A nanobody against the FKBP-type domain of mouse FKBP10

The target was a peptidyl-prolyl cis-trans isomerase domain of mouse FKBP10: GDFVRYHYNGTFEDGKKFDSSYDRSTLVAIVVGVGRLITGMDRGLMGMCVNERRRLIVPPHLGYGSIGVAGLIPPDATLYFDVVLLDVW

The starting binder was a 119-residue nanobody: QVQLQESGGGLVQPGGSLRLSCAASGFTISLYGISWVRQAPGEGREWVSSITAIDGDTYYADSVKGRFTIARDNVKNTLYLLMDSLKSDDTAVYYCARFDFLMRRYTSWGQGTQVTVSS

Predicted starting complex, target first:
């Protein structure tokens, strides 16, 4: 249930970027551990220390599954997040 | 304030063409996955087309492939849907919507623009 602020880059297995908080110049601020994020990100942020960097590998069952998101995330996609945790409250 | 505002809908005969616009404010449209979604009377929402963040790859539902074109103008911060060879089945309210990959849902929607295809 901690409130965190972080930056991330999200890429597909081939390295193609699909999302980035850096490109938007905006930190992500959210409560973790309560199911608001994709499961792999939510779990991956749990237990990080301030200023810690992690590369999270999110298999489909912890992301968007076999359905994906039409025109945005293909079925059975593994997602890669490079994350920097900046604050915990 | 994030806003999306659709325009360009109207009444058109079968076989006709329309261009829809989706003006974005409060965010840079090229940094997000954006989709066109339509809703016919008494029906659920149906995905029509998407353009991906950054690289701008385009995707279409089978029902509109070859007839509709999605395009993004980064200078005007505006998304377009060019609709050709319109059919009565295309009658719907058309929405543009911004996807949030962390929240796993469309978090911002426009108010929609009505397209009516009728002889």
């Amino acid at each position: 249930g901690d409130f965190v602020r972080y930056h991330y880059n999200g890429t597909f297995e081939d390295g193609k970027k699909f999302d980035s908080s850096y490109d938007r110049s905006t930190l992500v601020a959210i409560v973790v551990g309560v199911g608001r994020l994709i499961t792999g990100m939510d779990r991956g942020l749990m237990g990080m220390c301030v200023n810690e960097r992690r590369r999270l590998i999110v298999p489909p069952h912890l992301g968007y599954g076999s359905i994906g998101v039409a025109g945005l995330i293909p079925p059975d996609a593994t997602l890669y997040f490079d994350v920097v945790l900046l604050d915990v409250w | 304030q994030v806003q999306l505002q659709e325009s360009g809908g109207g009444l058109v005969q079968p076989g006709g063409s329309l261009r829809l616009s989706c003006a974005a404010s409060g965010f840079t449209i090229s940094l997000y996955g954006i989709s066109w979604v339509r809703q016919a009377p008494g029906e659920g929402r149906e995905w029509v087309s998407s353009i991906t963040a950054i690289d701008g790859d385009t995707y279409y539902a089978d029902s509109v492939k070859g007839r509709f074109t999605i395009a993004r103008d980064n200078v005007k911060n505006t998304l377009y849907l060019l609709m050709d060879s319109l059919k009565s089945d295309d009658t719907a309210v058309y929405y543009c919507a911004r996807f949030d990959f962390l929240m796993r849902r469309y978090t911002s929607w426009g108010q929609g623009t009505q397209v009516t295809v009728s002889s």

The site included the target's strand residues Y6, Y8, F18, D19 and V28, helical residues D23, R24 and Y64, and loop residues K16, R36 to I38 and V69 to I73. The nanobody's CDR1 lay by target R24, its CDR2 by target K16 and G71, and its CDR3 among the target's aromatic and aliphatic side chains. Numbering is sequential along each chain and follows no antibody scheme.

All structures and binding effects described here were computed, not measured. Each variant was made from, and compared with, the best design so far, called the parent.

For the variant with D to E at position 55, in CDR2, predicted binding was about the same, and the parent was kept. D55 had packed against target K16 and formed a salt bridge with it. The longer glutamate kept the packing but lost the bridge, which suggests that this charge pair contributed little.

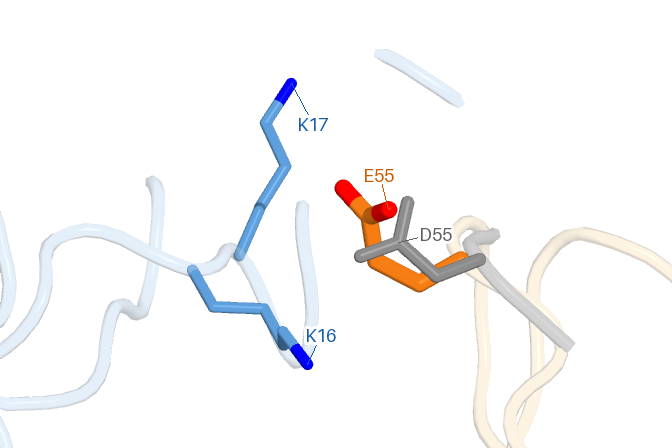
D to E at position 55, with the old side chain in gray, the new one in orange, and target K16 and K17 in blue. These views use one predicted model apiece and draw its polar contacts as dashes; a bond that most other predictions lack is treated as absent in the text.

Following I to M at position 34, in CDR1, the target was predicted to be bound about as well as by the parent. Both side chains only grazed target L72, so exchanging one hydrophobic residue for another had little to act on at the interface. The mutation was not kept.

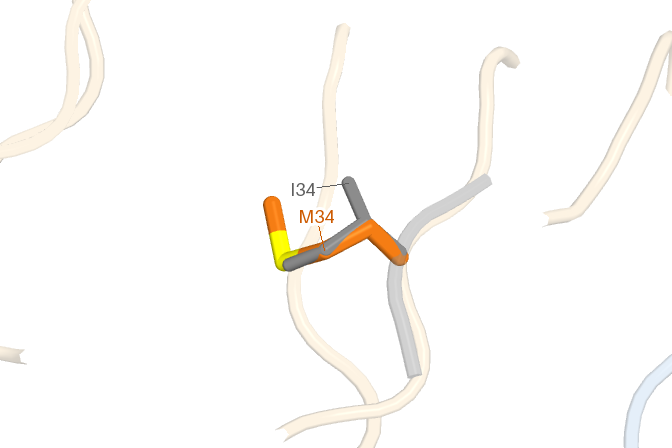
I to M at position 34, with no target residue close enough to be drawn.

Consider Y to F at position 32 with G to A at position 33, which improved predicted binding and gave a new parent. F32 still packed on target R24, without the hydrogen bond that tyrosine had made. The methyl group of A33 rested on target L72, which glycine had scarcely reached. Elsewhere, binder S50 lost its hydrogen bond to the backbone of target A70, and binder I54 and D55 stopped packing on target K17 and K16, respectively. This variant alone could not apportion the credit.

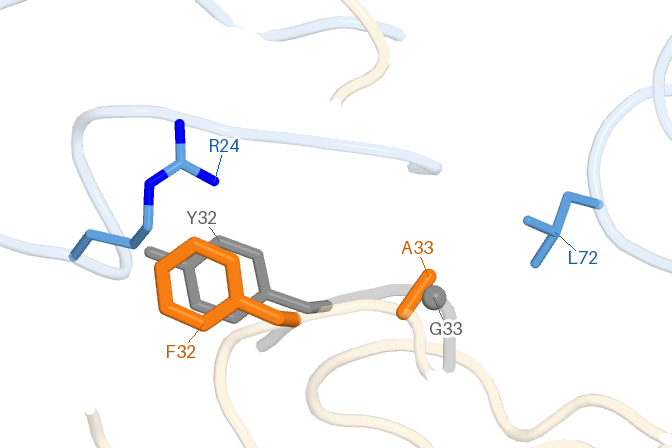
Y to F at position 32 and G to A at position 33, with target R24 and L72.

The modelled interface after R to I at position 104, in CDR3, was about as stable as before, so arginine stayed. In the parent, R104 packed on target I38 and Y64 and hydrogen-bonded to the backbone of target G63. Isoleucine preserved only the packing, implying that the charge and hydrogen bond brought little net benefit.

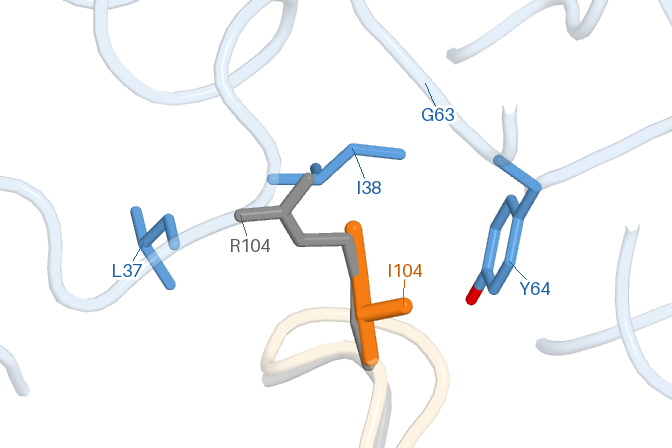
R to I at position 104, with target L37, I38, G63 and Y64.

For the variant with F to W at position 101, in CDR3, predicted binding was worse, and the parent stood. F101 sat among target F18, D19, L72 and I73, with its backbone hydrogen-bonded to target Y64. Tryptophan kept all this and added packing on target F12 and Y64. The extra contacts did not explain the loss, though the larger ring may have crowded the pocket.

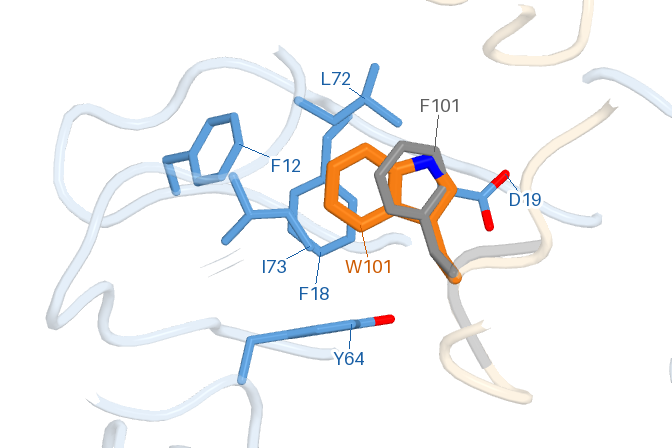
F to W at position 101, among target F12, F18, D19, Y64, L72 and I73.

Following R to A at position 104, the target was predicted to be bound better, and this variant became the parent. Alanine still packed on target Y64 but gave up target I38 and the hydrogen bond to target G63. Isoleucine had also removed the charge, without a gain, so small size was the likelier advantage. A bulky side chain may have cost more to accommodate than its contacts returned.

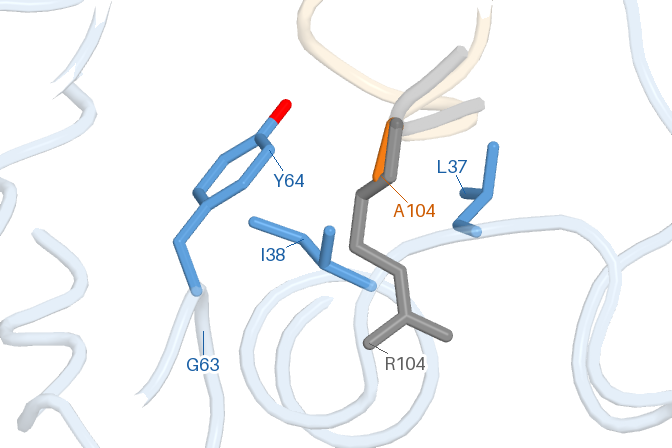
R to A at position 104, with target L37, I38, G63 and Y64.

M to I at position 103, in CDR3, improved computed binding and was carried forward. Methionine had brushed target R36 and L37, and isoleucine added an equally faint contact with target I38, while binder L102 lost its packing on target Y6 and F81. These contacts offered no clear explanation. One possibility is that the beta-branched side chain steadied the loop.

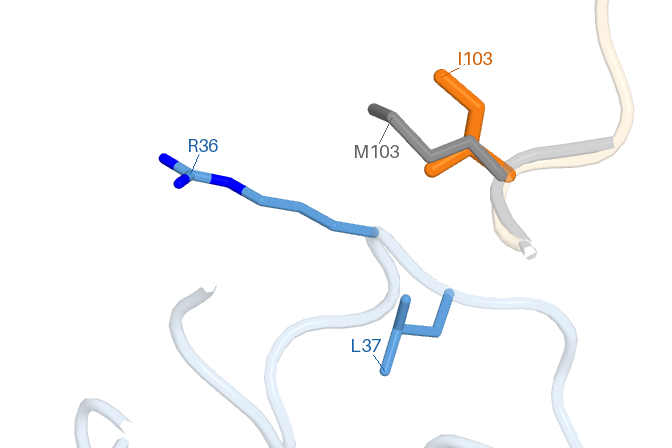
M to I at position 103, with target R36 and L37.

The interface after S to N at position 50 and Y to W at position 59, both in CDR2, was predicted to be less stable, and the pair was dropped. N50 kept serine's packing on target G71 and L72 and added hydrogen bonds to the backbone of target A70 and G71. W59 lay on G71 as tyrosine had, and binder I103 gained packing on target L37. Burying an amide means stripping away its water, a cost that may have outweighed the new bonds, but either mutation could have been responsible.

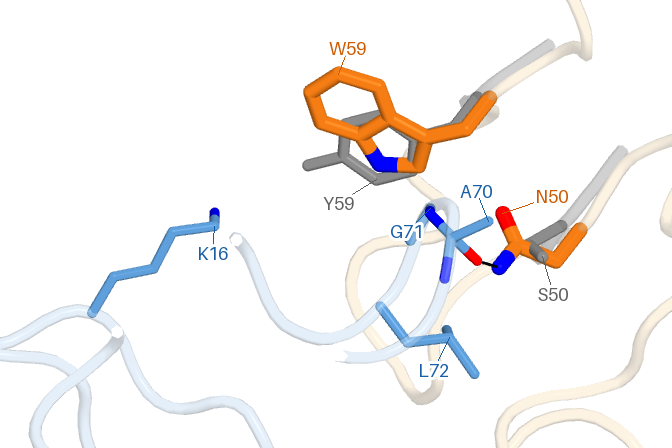
S to N at position 50 and Y to W at position 59, with target K16, A70, G71 and L72.

For the variant with D to I at position 100 and F to W at position 101, predicted binding was far worse, and neither mutation was kept. D100 had lightly touched target Y64, whereas I100 made no lasting target contact. W101 again added target F12 and Y64 to phenylalanine's contacts, and packing shifted at binder S50, F99 and L102. Tryptophan alone had done less harm in an earlier parent, so losing aspartate probably added to the damage, perhaps by altering the shape of CDR3.

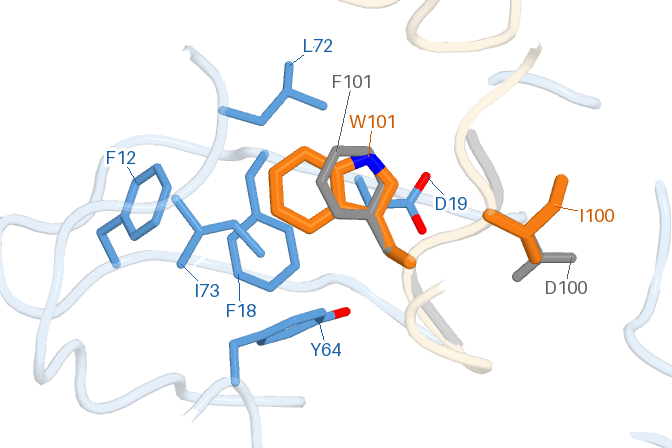
D to I at position 100 and F to W at position 101, with target F12, F18, D19, Y64, L72 and I73.

Following S to I at position 50 and Y to V at position 59, the target was expected to be bound far worse than by the parent, which was retained. Both positions still packed on target G71, position 50 also on target L72, and binder I103 gained target L37, so the contacts did not reveal the cause. Branched side chains may have fitted the exposed backbone at G71 less well than a small serine and a flat ring.

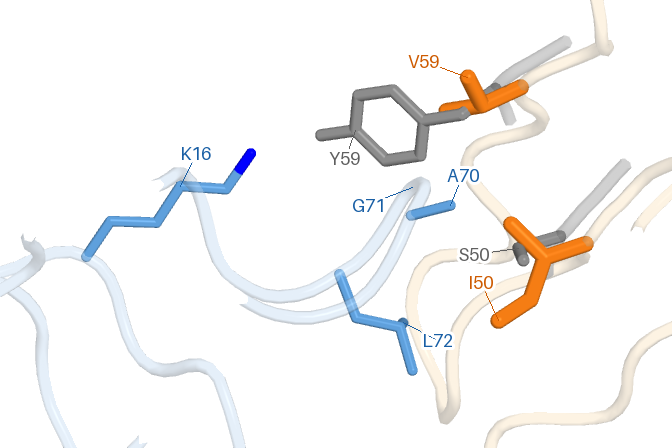
S to I at position 50 and Y to V at position 59, with target K16, A70, G71 and L72.

Consider I to A at position 103, which worsened predicted binding and was discarded. Of isoleucine's faint contacts with target R36, L37 and I38, alanine kept only the first. Binder S50 lost its packing on target G71, while binder L102 regained target Y6 and F81. Isoleucine had now outperformed both a longer and a shorter side chain, consistent with its shape supporting the loop.

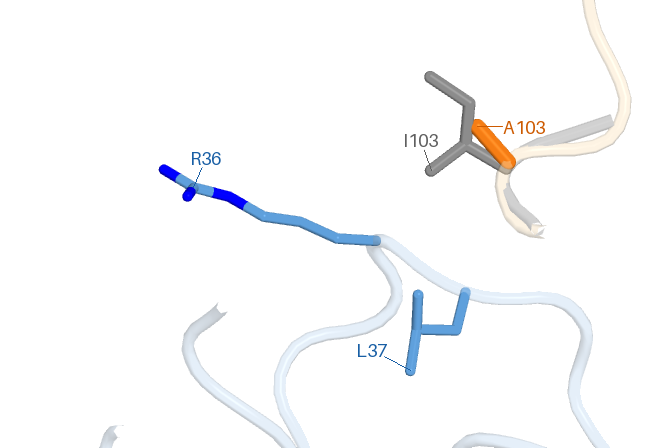
I to A at position 103, with target R36 and L37.

The modelled interface after F to Y at position 32 was about as stable as before, and F32 stayed. The restored tyrosine packed on target R24 like phenylalanine, this time without a hydrogen bond. The hydroxyl thus seemed unimportant, which pointed to A33 as the source of the earlier CDR1 gain.

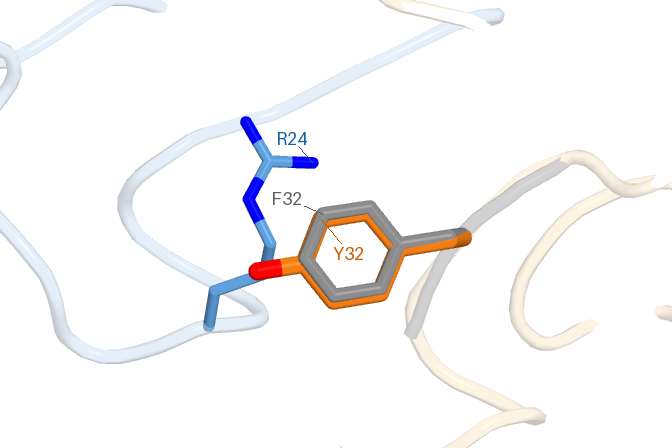
F to Y at position 32, with target R24.

For the variant with F to S at position 32, predicted binding was worse, and the parent was kept. Phenylalanine had lain against target R24, but serine found no steady partner on the target. An aromatic ring offers a broad face to an arginine side chain, which would explain why F and Y served equally and S did not.

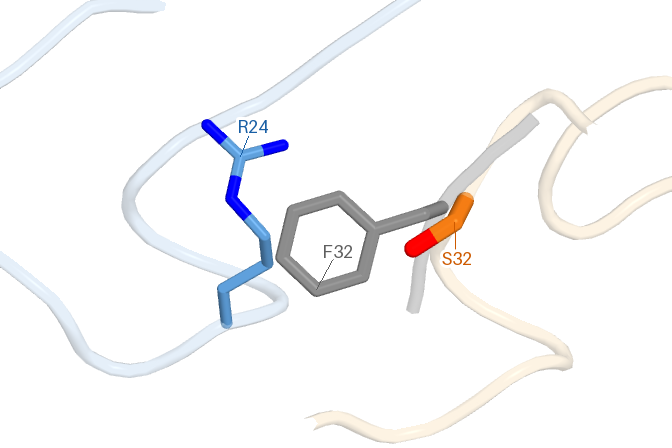
F to S at position 32, with target R24.

Following Y to M at position 59 and F to L at position 101, computed binding was far worse, and both mutations were set aside. M59 kept the contact with target G71. L101 retained target D19 and I73 and the backbone hydrogen bond to target Y64, but lost target F18 and L72. An underfilled pocket was a plausible cause, although the effect of M59 could not be separated out.

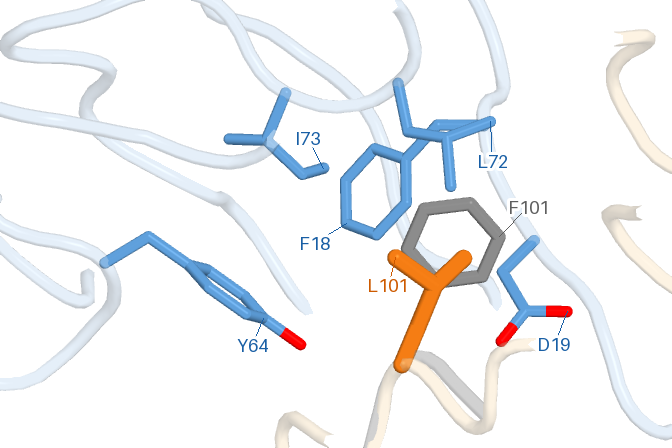
F to L at position 101, with target F18, D19, Y64, L72 and I73.

F to L at position 99, in CDR3, greatly worsened predicted binding and was not kept. Phenylalanine had packed on target Y64, V69 and L72, and leucine no longer reached Y64. Binder S50 also lost target G71, and new packing of binder I103 on target L37 and binder Y106 on target V69 did not compensate. Since leucine is also hydrophobic, the ring's contact with Y64 was probably what mattered.

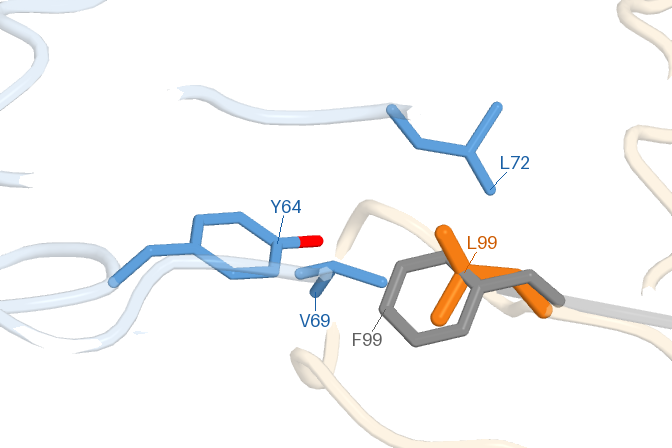
F to L at position 99, with target Y64, V69 and L72.

The interface after A to G at position 33 was predicted to be less stable, so alanine remained. Without the methyl group, packing on target L72 faded to a light touch. Several starting contacts returned, including the hydrogen bond from binder S50 to target A70, while binder I54 moved from target D23 back to K17. This reversal isolated the benefit of A33, which likely came from filling a small gap or stiffening the backbone.

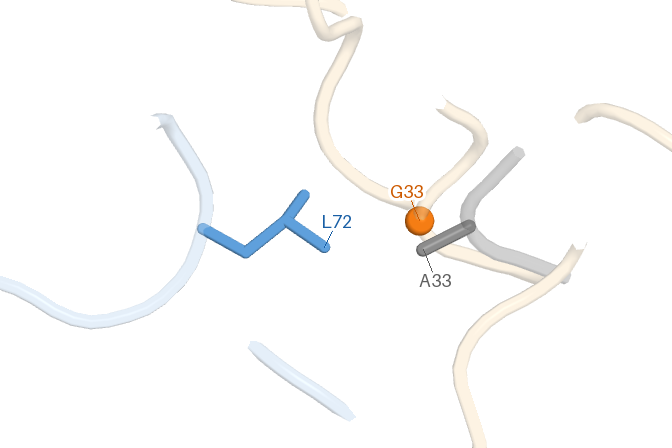
A to G at position 33, with target L72.

For the variant with L to Y at position 102, in CDR3, predicted binding was far worse, and leucine stayed. Tyrosine kept the packing on target Y8 and V28 and the backbone-to-backbone hydrogen bond with target I38. Both it and binder I103 gained packing on target L37, and binder D55 formed a salt bridge with target K16. These gains left the result unexplained, but a larger ring with a polar tip may have suited this hydrophobic recess poorly.

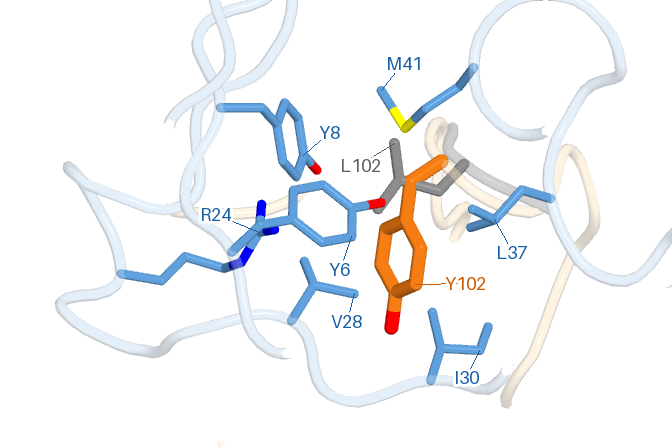
L to Y at position 102, with target Y6, Y8, R24, V28, I30, L37 and M41.

The best design overall had this sequence: QVQLQESGGGLVQPGGSLRLSCAASGFTISLFAISWVRQAPGEGREWVSSITAIDGDTYYADSVKGRFTIARDNVKNTLYLLMDSLKSDDTAVYYCARFDFLIARYTSWGQGTQVTVSS

It carried Y to F at position 32, G to A at position 33, M to I at position 103 and R to A at position 104. Its predicted binding was far better than that of the starting nanobody, and its interface was modelled with confidence.

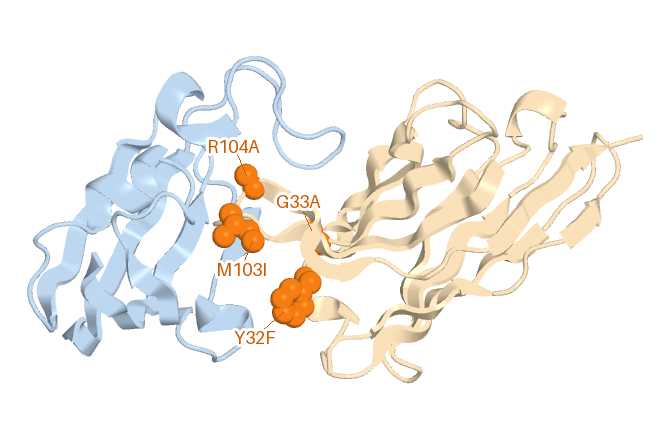
The final complex, with the target in pale blue, the binder in pale orange, and side chains that differ from the start as orange spheres.

Taken together, the predictions favored a closely fitted, hydrophobic CDR3. Binder F99 lay against target Y64, V69 and L72, binder F101 among target F18, D19, L72 and I73, and binder L102 against target Y8 and V28, with backbone hydrogen bonds to target Y64 and I38. Beside this core, they favored isoleucine at binder position 103 and a small alanine at 104. In CDR1, they favored either F or Y at 32, against target R24, and alanine at 33, against target L72. Binder S50, Y59 and D100 were best left alone, although each was changed only as part of a pair. Binder W47 on target A70 and G71, and the salt bridge from binder D57 to target K16, were present in the final design but untested.

The predictions tolerated conservative changes at binder positions 34 and 55. They argued against leucine at 99, tryptophan and probably leucine at 101, tyrosine at 102, and trimming positions 32, 33 and 103 to serine, glycine and alanine, respectively. At this site they favored side chains of matching size and shape over those that merely added contacts.